Mutating a minibinder against 7,8-dihydroneopterin aldolase

The target is 7,8-dihydroneopterin aldolase from Bacteroidales, an enzyme of folate biosynthesis.

Target sequence: MKLMTSYILLQGLHFHARIGVGEQERIVGNEYVLDLRLGYPFAGAMESDNVVDTLNYAEVFNVVREVMNRPVRLLEAVAGSIVEELCGQFPKIESIDLKLVKLNPPMGADSDGAGVELHLINDKTKV

The starting design is a helical minibinder of 65 residues: MSYAEVREILERMRPFITPRYYESQLRSARRAESEGELEKVGAAFQEQLDVAEARGADALRAFVQ

Predicted starting complex, target first:
């Protein structure tokens, strides 16, 4: 049997974070939800039953939490920082699908959320 | 500033904001209480209310974004 792809999921991570162009948003903060789908080669852990052979989602959460605590203006910048930190700290990550949504945004319409989504391949090749 | 005072400011903001935004800001006020930040957050809400009462909901939305 040959494993083609495998993913670690952190879904529905809720944060209160101080992200926003406006000073008021950064002072008061907003609620955010983060969904992550991380391509990771954990076939070894399927056999070994050993946590060292997989990606520890608790460690992933700690990285994400640290980035979310940074006072920044743009969700795009937060998303970029998350993917940069994850790929840097966990080089075996092969891909990242990320969705980051501000809940209940201060829009004229009564909206569930507004946010950003990205999909990337960790292209750390030697070419 | 107390949680009750901050909540009163939010109640006065209701005519200018959506129900979902009101509920989210109320949760932020409760978090500010638990984190010892009611003075700062309450001052921010008061400034928002002043904008809303002087210039209306559209101005408030621009102000908070």
């Amino acid at each position: 049997m040959k494993l083609m792809t495998s993913y670690i999921l952190l879904q529905g991570l809720h944060f209160h974070a101080r992200i926003g162009v406006g000073e008021q948003e950064r002072i008061v903060g907003n609620e955010y939800v983060l969904d992550l789908r991380l391509g990771y080669p954990f076939a070894g852990a399927m056999e070994s039953d050993n946590v060292v052979d997989t990606l520890n989602y608790a460690e992933v959460f700690n990285v994400v939490r640290e980035v979310m605590n940074r006072p920044v203006r743009l969700l795009e910048a937060v998303a970029g920082s998350i993917v940069e930190e994850l790929c840097g700290q966990f080089p075996k990550i092969e891909s990242i699908d990320l969705k980051l949504v501000k809940l209940n945004p201060p829009m004229g319409a009564d909206s569930d959320g507004a946010g950003v989504e990205l999909h990337l391949i960790n292209d750390k090749t030697k070419v | 500033m107390s949680y009750a005072e901050v909540r009163e400011i939010l109640e006065r903001m209701r005519p200018f904001i959506t129900p979902r935004y009101y509920e989210s800001q109320l949760r932020s006020a409760r978090r500010a209480e638990s984190e010892g930040e009611l003075e700062k957050v309450g001052a921010a809400f008061q400034e928002q209310l002043d904008v809303a009462e002087a210039r209306g909901a559209d101005a408030l939305r621009a102000f908070v974004q």

The site on the target includes a short helix carrying Q24, E25, I27 and V28, the neighboring loop residues R18 and G22, the strand residues H16, N30 and E31, and a long loop from N104 to D112. All structures and binding outcomes here are computational predictions, not assay results.

Each mutant is built on the baseline, the best design so far, and compared with it. Mutations always refer to the binder.

Computationally, the binder carrying E47L binds comparably to the baseline. The glutamate in helix 3 hydrogen-bonds to target Q24, while leucine only grazes it. That bond appears dispensable here, and E47 stays.

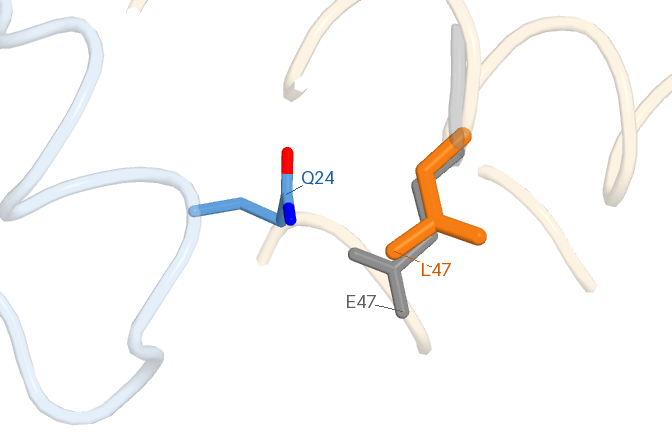
E47L beside target Q24, with the old side chain in gray, the new one in orange and target residues in blue. Here and below, any dashes link polar atoms that lie close in one sampled model; only those that persist from model to model count as bonds in the text.

In terms of predicted binding, R31Y is neither a gain nor a loss. Tyrosine rests against target H16 as the helix 2 arginine does, so this contact seems not to require a positive charge. Binder T18 loses its hydrogen bond to target D110 with no net cost. The baseline is unchanged.

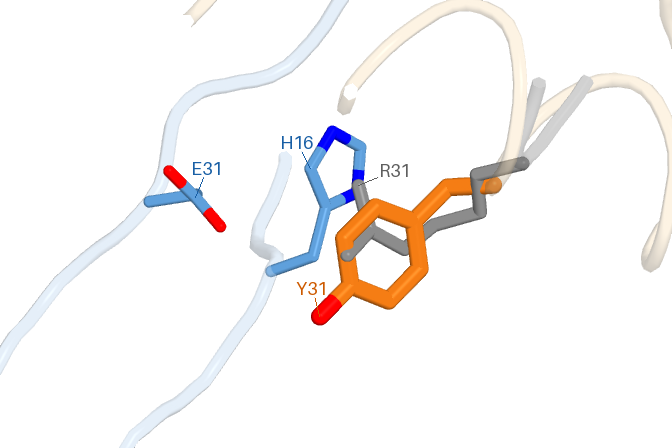
R31Y with target H16 and E31.

The modelled interaction between the target and the R61L mutant suffers. In helix 4, R61 lies against target M107 and G108, and with leucine no reliable bound arrangement emerges. This design may depend on arginine's reach along the loop, though there is no dependable structure to confirm it. R61 is retained.

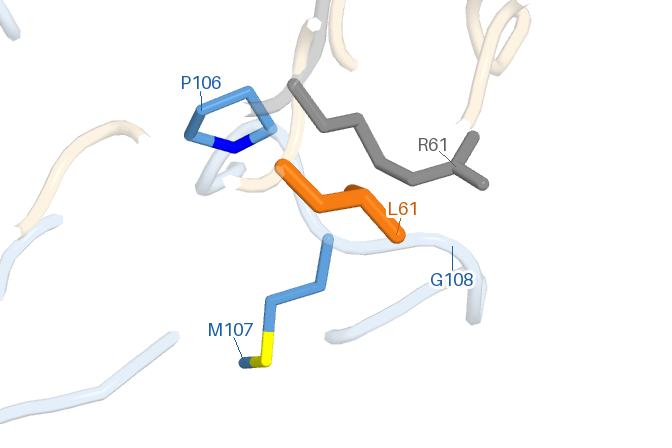
R61L with target P106, M107 and G108.

Once R31T+Q65M is introduced, the binder is expected to bind more weakly. In the baseline, R31 contacts target H16, and the terminal Q65 hydrogen-bonds to the backbone of target G22 and P106. The mutant cannot be placed with confidence, and either mutation could be responsible. Both are dropped.

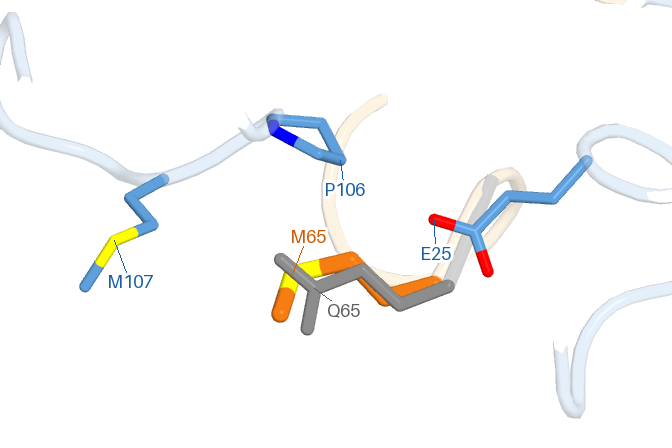
Q65M with target E25, P106 and M107.

Bottom line on P19N: poorer predicted binding. P19, at the start of helix 2, only brushes target D110, and the mutant's position on the target is uncertain. So light a contact does not explain the loss. Proline may instead help by stiffening the start of the helix, and it stays.

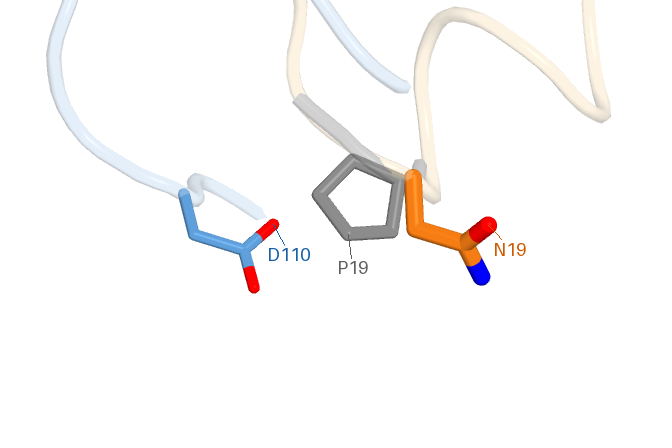
P19N with target D110.

For R61K, the computed result is a loss of binding relative to the baseline. Lysine keeps the charge, yet no trustworthy complex replaces the one in which arginine meets target M107 and G108. Positive charge alone is apparently not enough at this position, and the mutation is discarded.

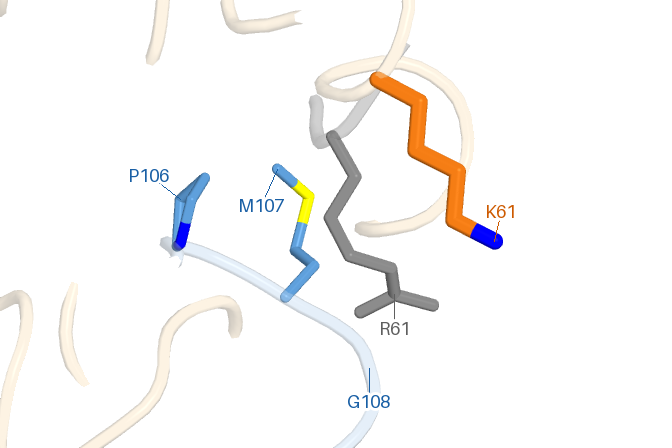
R61K with target P106, M107 and G108.

Computationally, the binder carrying R20K compares favorably with the baseline. In helix 2, R20 lies against target N104 and D110 and forms salt bridges with D110 and D112. Lysine keeps the packing and the D112 bridge, and exchanges the D110 bridge for a hydrogen bond from its own backbone. Binder T18 also gains contact with target A109. The slimmer side chain may let this end of the helix settle better against the acidic loop. R20K enters the baseline.

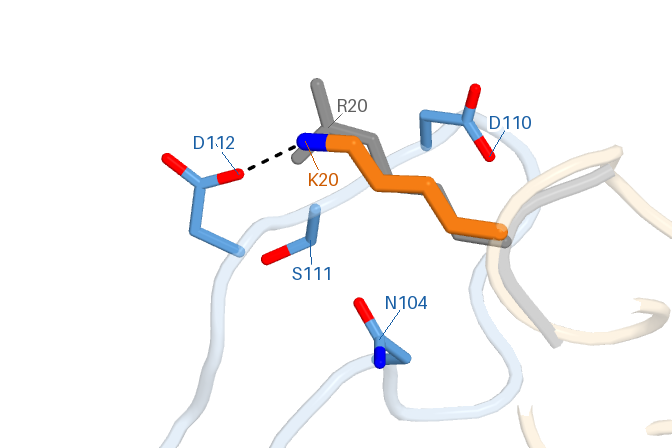
R20K with target N104, D110, S111 and D112.

In terms of predicted binding, A44V is a step backward. The helix 3 alanine sits at the edge of contact with target Q24, I27 and V28. Valine presses on all three, but binder Q48 stops packing against target Q24. The added bulk plausibly displaces its neighbors, and a beta-branched residue is also less suited to a helix. A44 stays.

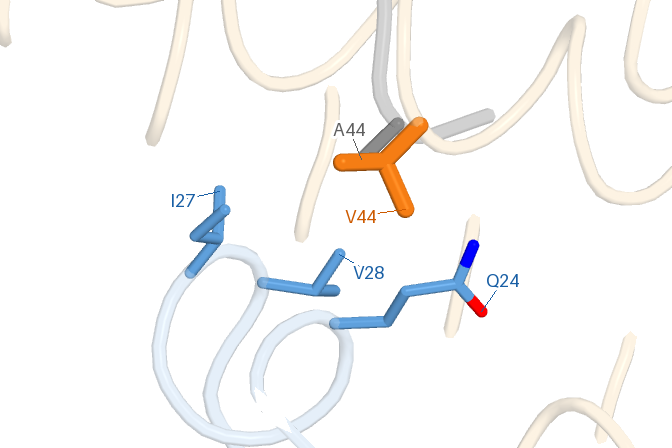
A44V with target Q24, I27 and V28.

The interaction between the target and the F63L mutant is predicted to suffer. F63 in helix 4 leans on target Q24, and the leucine version finds no convincing placement. The broad aromatic ring may provide a surface, or support for the binder's fold, that leucine cannot. F63 is kept.

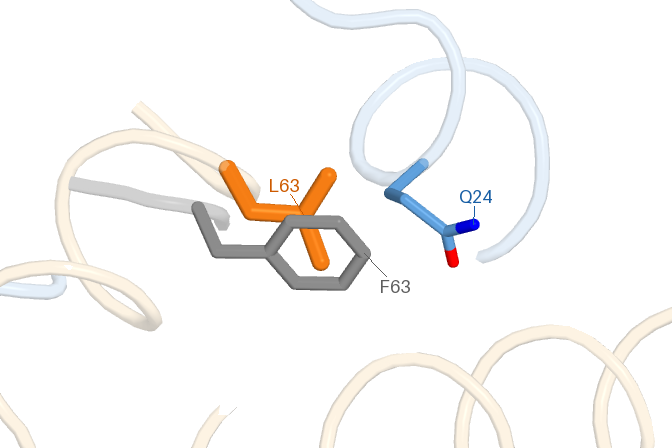
F63L with target Q24.

Once R31L is introduced, the binder becomes weaker in the model. Leucine still meets target H16, and binder S28 gains a hydrogen bond to that histidine. However, the binder loses the E37 salt bridge to target R18, the T18 contact with target A109 and the R61 contact with target P106. These scattered losses suggest a shift of the whole binder. Since tyrosine is tolerated, position 31 may prefer a longer side chain with a flat, polar end. R31 remains.

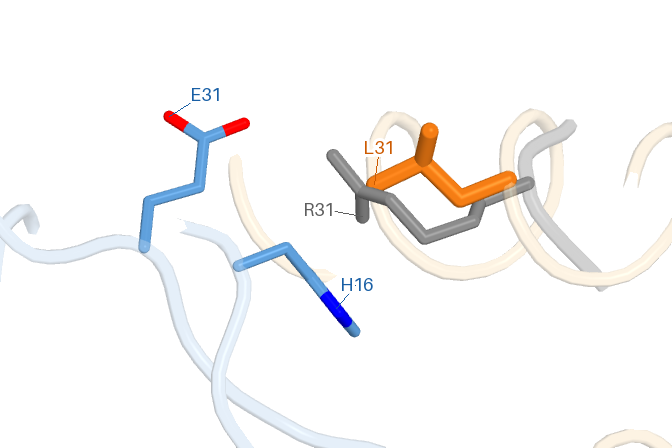
R31L with target H16 and E31.

Bottom line on T18P: improved predicted binding. In the loop before helix 2, proline keeps threonine's packing against target A109 and D110 but gives up the hydrogen bond to D110. Binder P19 now rests on target D110, while binder S24 leaves target N104. Consecutive prolines probably hold this turn in a shape that suits the target loop. T18P is carried forward.

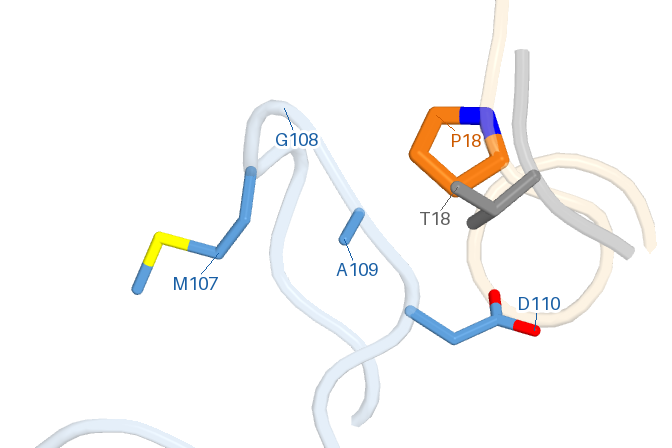
T18P with target M107, G108, A109 and D110.

For V64M, the computed result is a large loss of binding. V64 in helix 4 sits against target P106, and the methionine mutant has no reliable pose. A compact side chain may fit the proline ring where a long, flexible one cannot. V64 stays.

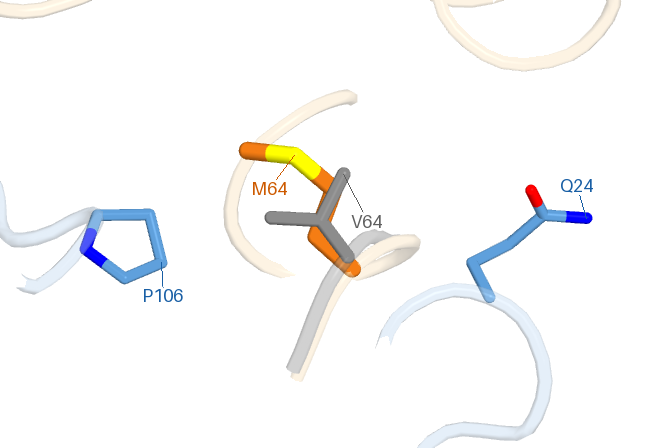
V64M with target Q24 and P106.

Computationally, the binder carrying V41L binds far less well than the baseline. V41 in helix 3 makes only glancing contact with target I27 and V28, and with leucine the complex becomes uncertain. Light contact need not mean spare room, and the larger side chain may crowd the target helix or the binder's own core. V41 is retained.

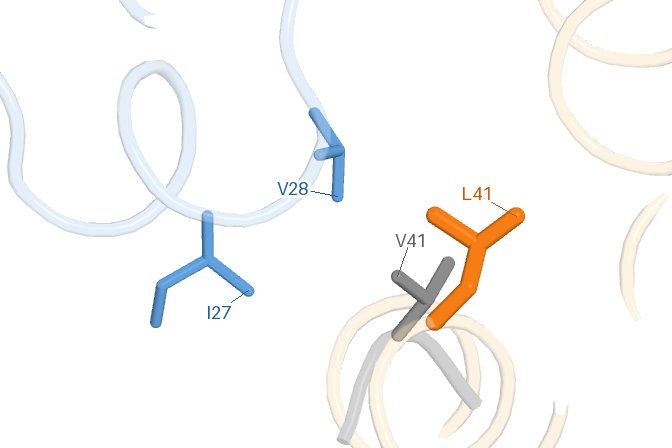
V41L with target I27 and V28.

In terms of predicted binding, Y21P+R31F is a long step backward. The baseline has Y21 against target P106 and R31 against target H16, and the mutant cannot be positioned reliably. Proline removes the aromatic ring and could distort helix 2, but its effect cannot be separated from that of R31F. Neither is kept.

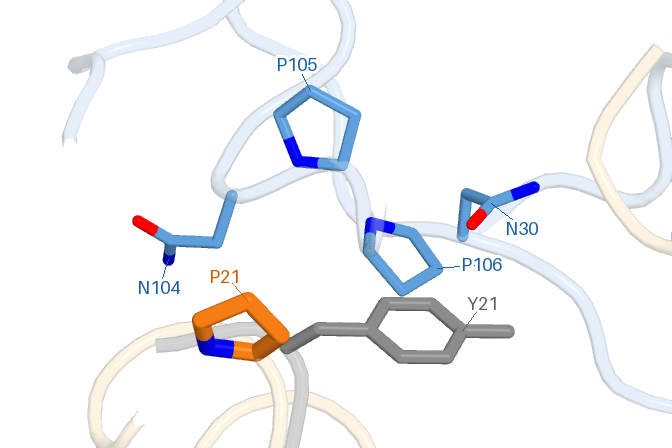
Y21P with target N30, N104, P105 and P106.

The modelled interaction between the target and the A44I mutant suffers severely. Unlike alanine, isoleucine packs firmly against target Q24, I27 and V28, and binder V41 gains contact with target V28. Yet binder E47 loses its hydrogen bond to target Q24, and binder Q65 loses its backbone bond to target G22. With valine worse and isoleucine far worse, the likely problem is bulk that keeps the rest of the interface from seating. A44 stays.

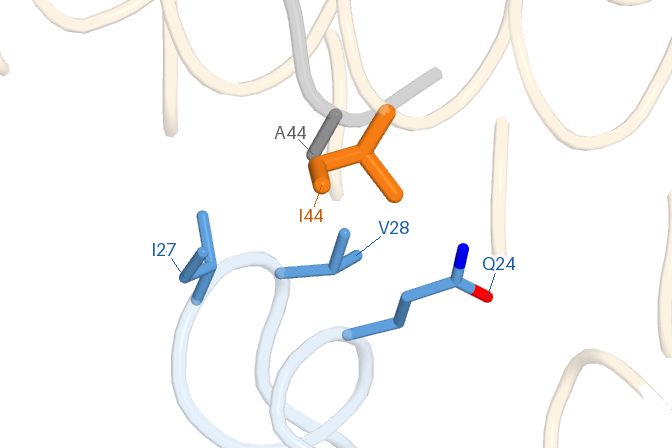
A44I with target Q24, I27 and V28.

Once K20R+E37W is introduced, the binder is expected to be weaker. Arginine regains the salt bridge to target D110 but loses the backbone hydrogen bond, and binder P18 comes away from target A109. In helix 3, tryptophan lies against target R18 in place of glutamate's salt bridge. The first mutation reverses an earlier predicted gain, so the cost of E37W itself is unknown. Both are dropped.

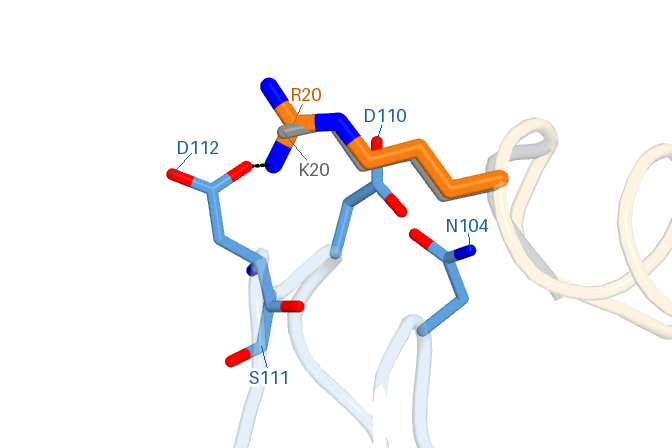
K20R with target N104, D110, S111 and D112.

Bottom line on Y21K: poorer predicted binding. Lysine trades tyrosine's packing on target P106 for hydrogen bonds to target N30 and the backbone of N104. Binder S24 and S28 add hydrogen bonds to target E31 and H16, respectively. Meanwhile binder P18 loses target A109 and D110, and binder P19 loses D110. The new polar contacts seem a poor exchange for close packing along the loop, and Y21 stays.

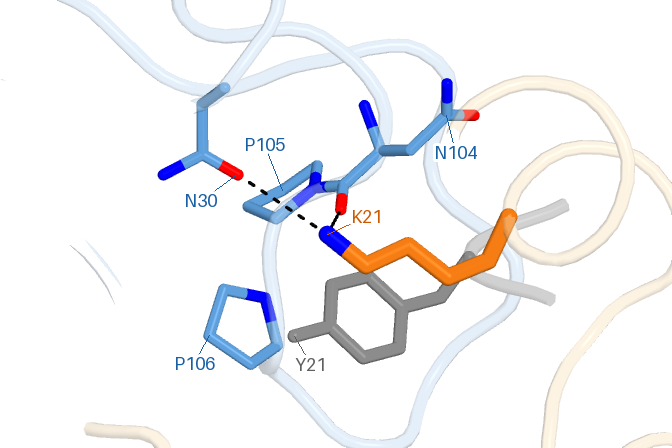
Y21K with target N30, N104, P105 and P106.

For Q25R+Q48M, the computed result is a large gain in binding over the baseline. Binder Q25, in helix 2, scarcely reaches target V28, G29 and N30. Arginine forms a salt bridge with target E25 and hydrogen-bonds to N30 and the backbone of G29, a natural use of its long, charged side chain. In helix 3, methionine keeps Q48's packing on target Q24 without the hydrogen bond. Binder Y21 gains a hydrogen bond to target E25 and contact with P105, and binder V41 settles onto target V28. The arginine network is an appealing explanation, but neither mutation is tested alone. Both enter the baseline.

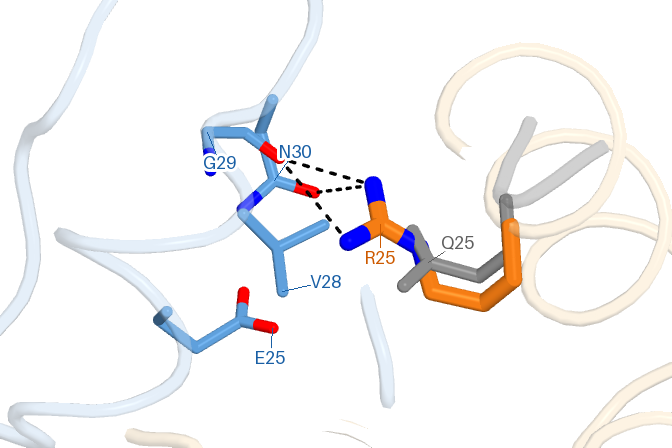
Q25R with target E25, V28, G29 and N30.

Computationally, R61L on this baseline binds comparably to it. Arginine here covers target P106, M107 and G108, and leucine keeps P106 and M107. The same mutation is unfavorable in the starting design, so the contacts acquired since may make the binder less dependent on this position. With no gain, R61 stays.

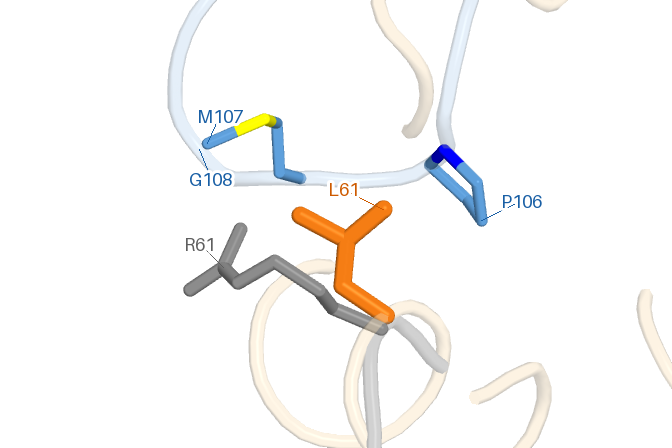
R61L with target P106, M107 and G108.

The best design overall carries T18P+R20K+Q25R+Q48M. It is predicted to bind far better than the start, with a confidently modelled interface.

Final sequence: MSYAEVREILERMRPFIPPKYYESRLRSARRAESEGELEKVGAAFQEMLDVAEARGADALRAFVQ

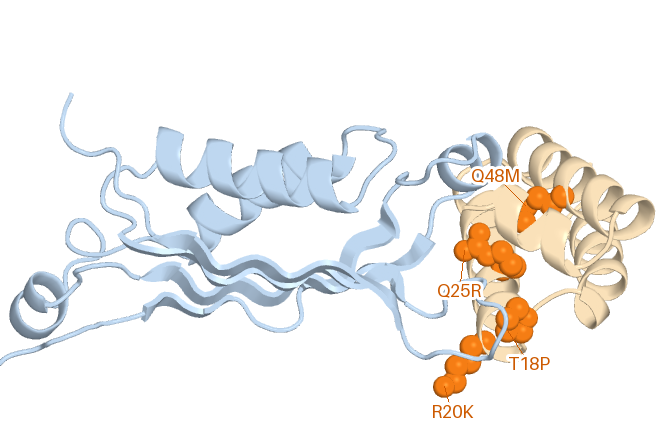
The final complex, with the target in pale blue, the binder in pale orange and side chains that differ from the start as orange spheres.

Along the target's long loop, the predictions favor close packing and a well-placed charge. Binder prolines at 18 and 19 lie against target A109 and D110, and lysine is preferred to arginine at 20, where it pairs with target D112. Target P106 is best served by the binder's aromatic Y21 and compact V64. Arginine is the safest choice at binder position 61, although leucine is tolerated in the improved design.

Around the target's short helix, the predictions favor binder R25, reaching target E25, G29 and N30, in combination with M48 against target Q24. They also favor keeping the ring of binder F63 on target Q24, and the small V41 and A44 facing target I27 and V28. Binder position 31 accepts arginine or tyrosine against target H16, while the hydrogen bond from binder E47 looks optional. Salt bridges from binder R27 to target E31 and from binder E37 to target R18 persist, though neither is tested alone.

The changes to avoid, by these predictions, are larger side chains at binder positions 41, 44 and 64, leucine at 31 or 63, asparagine at 19 and lysine at 21 or 61. An added contact or hydrogen bond is a poor bargain when it appears to unseat the rest of the interface.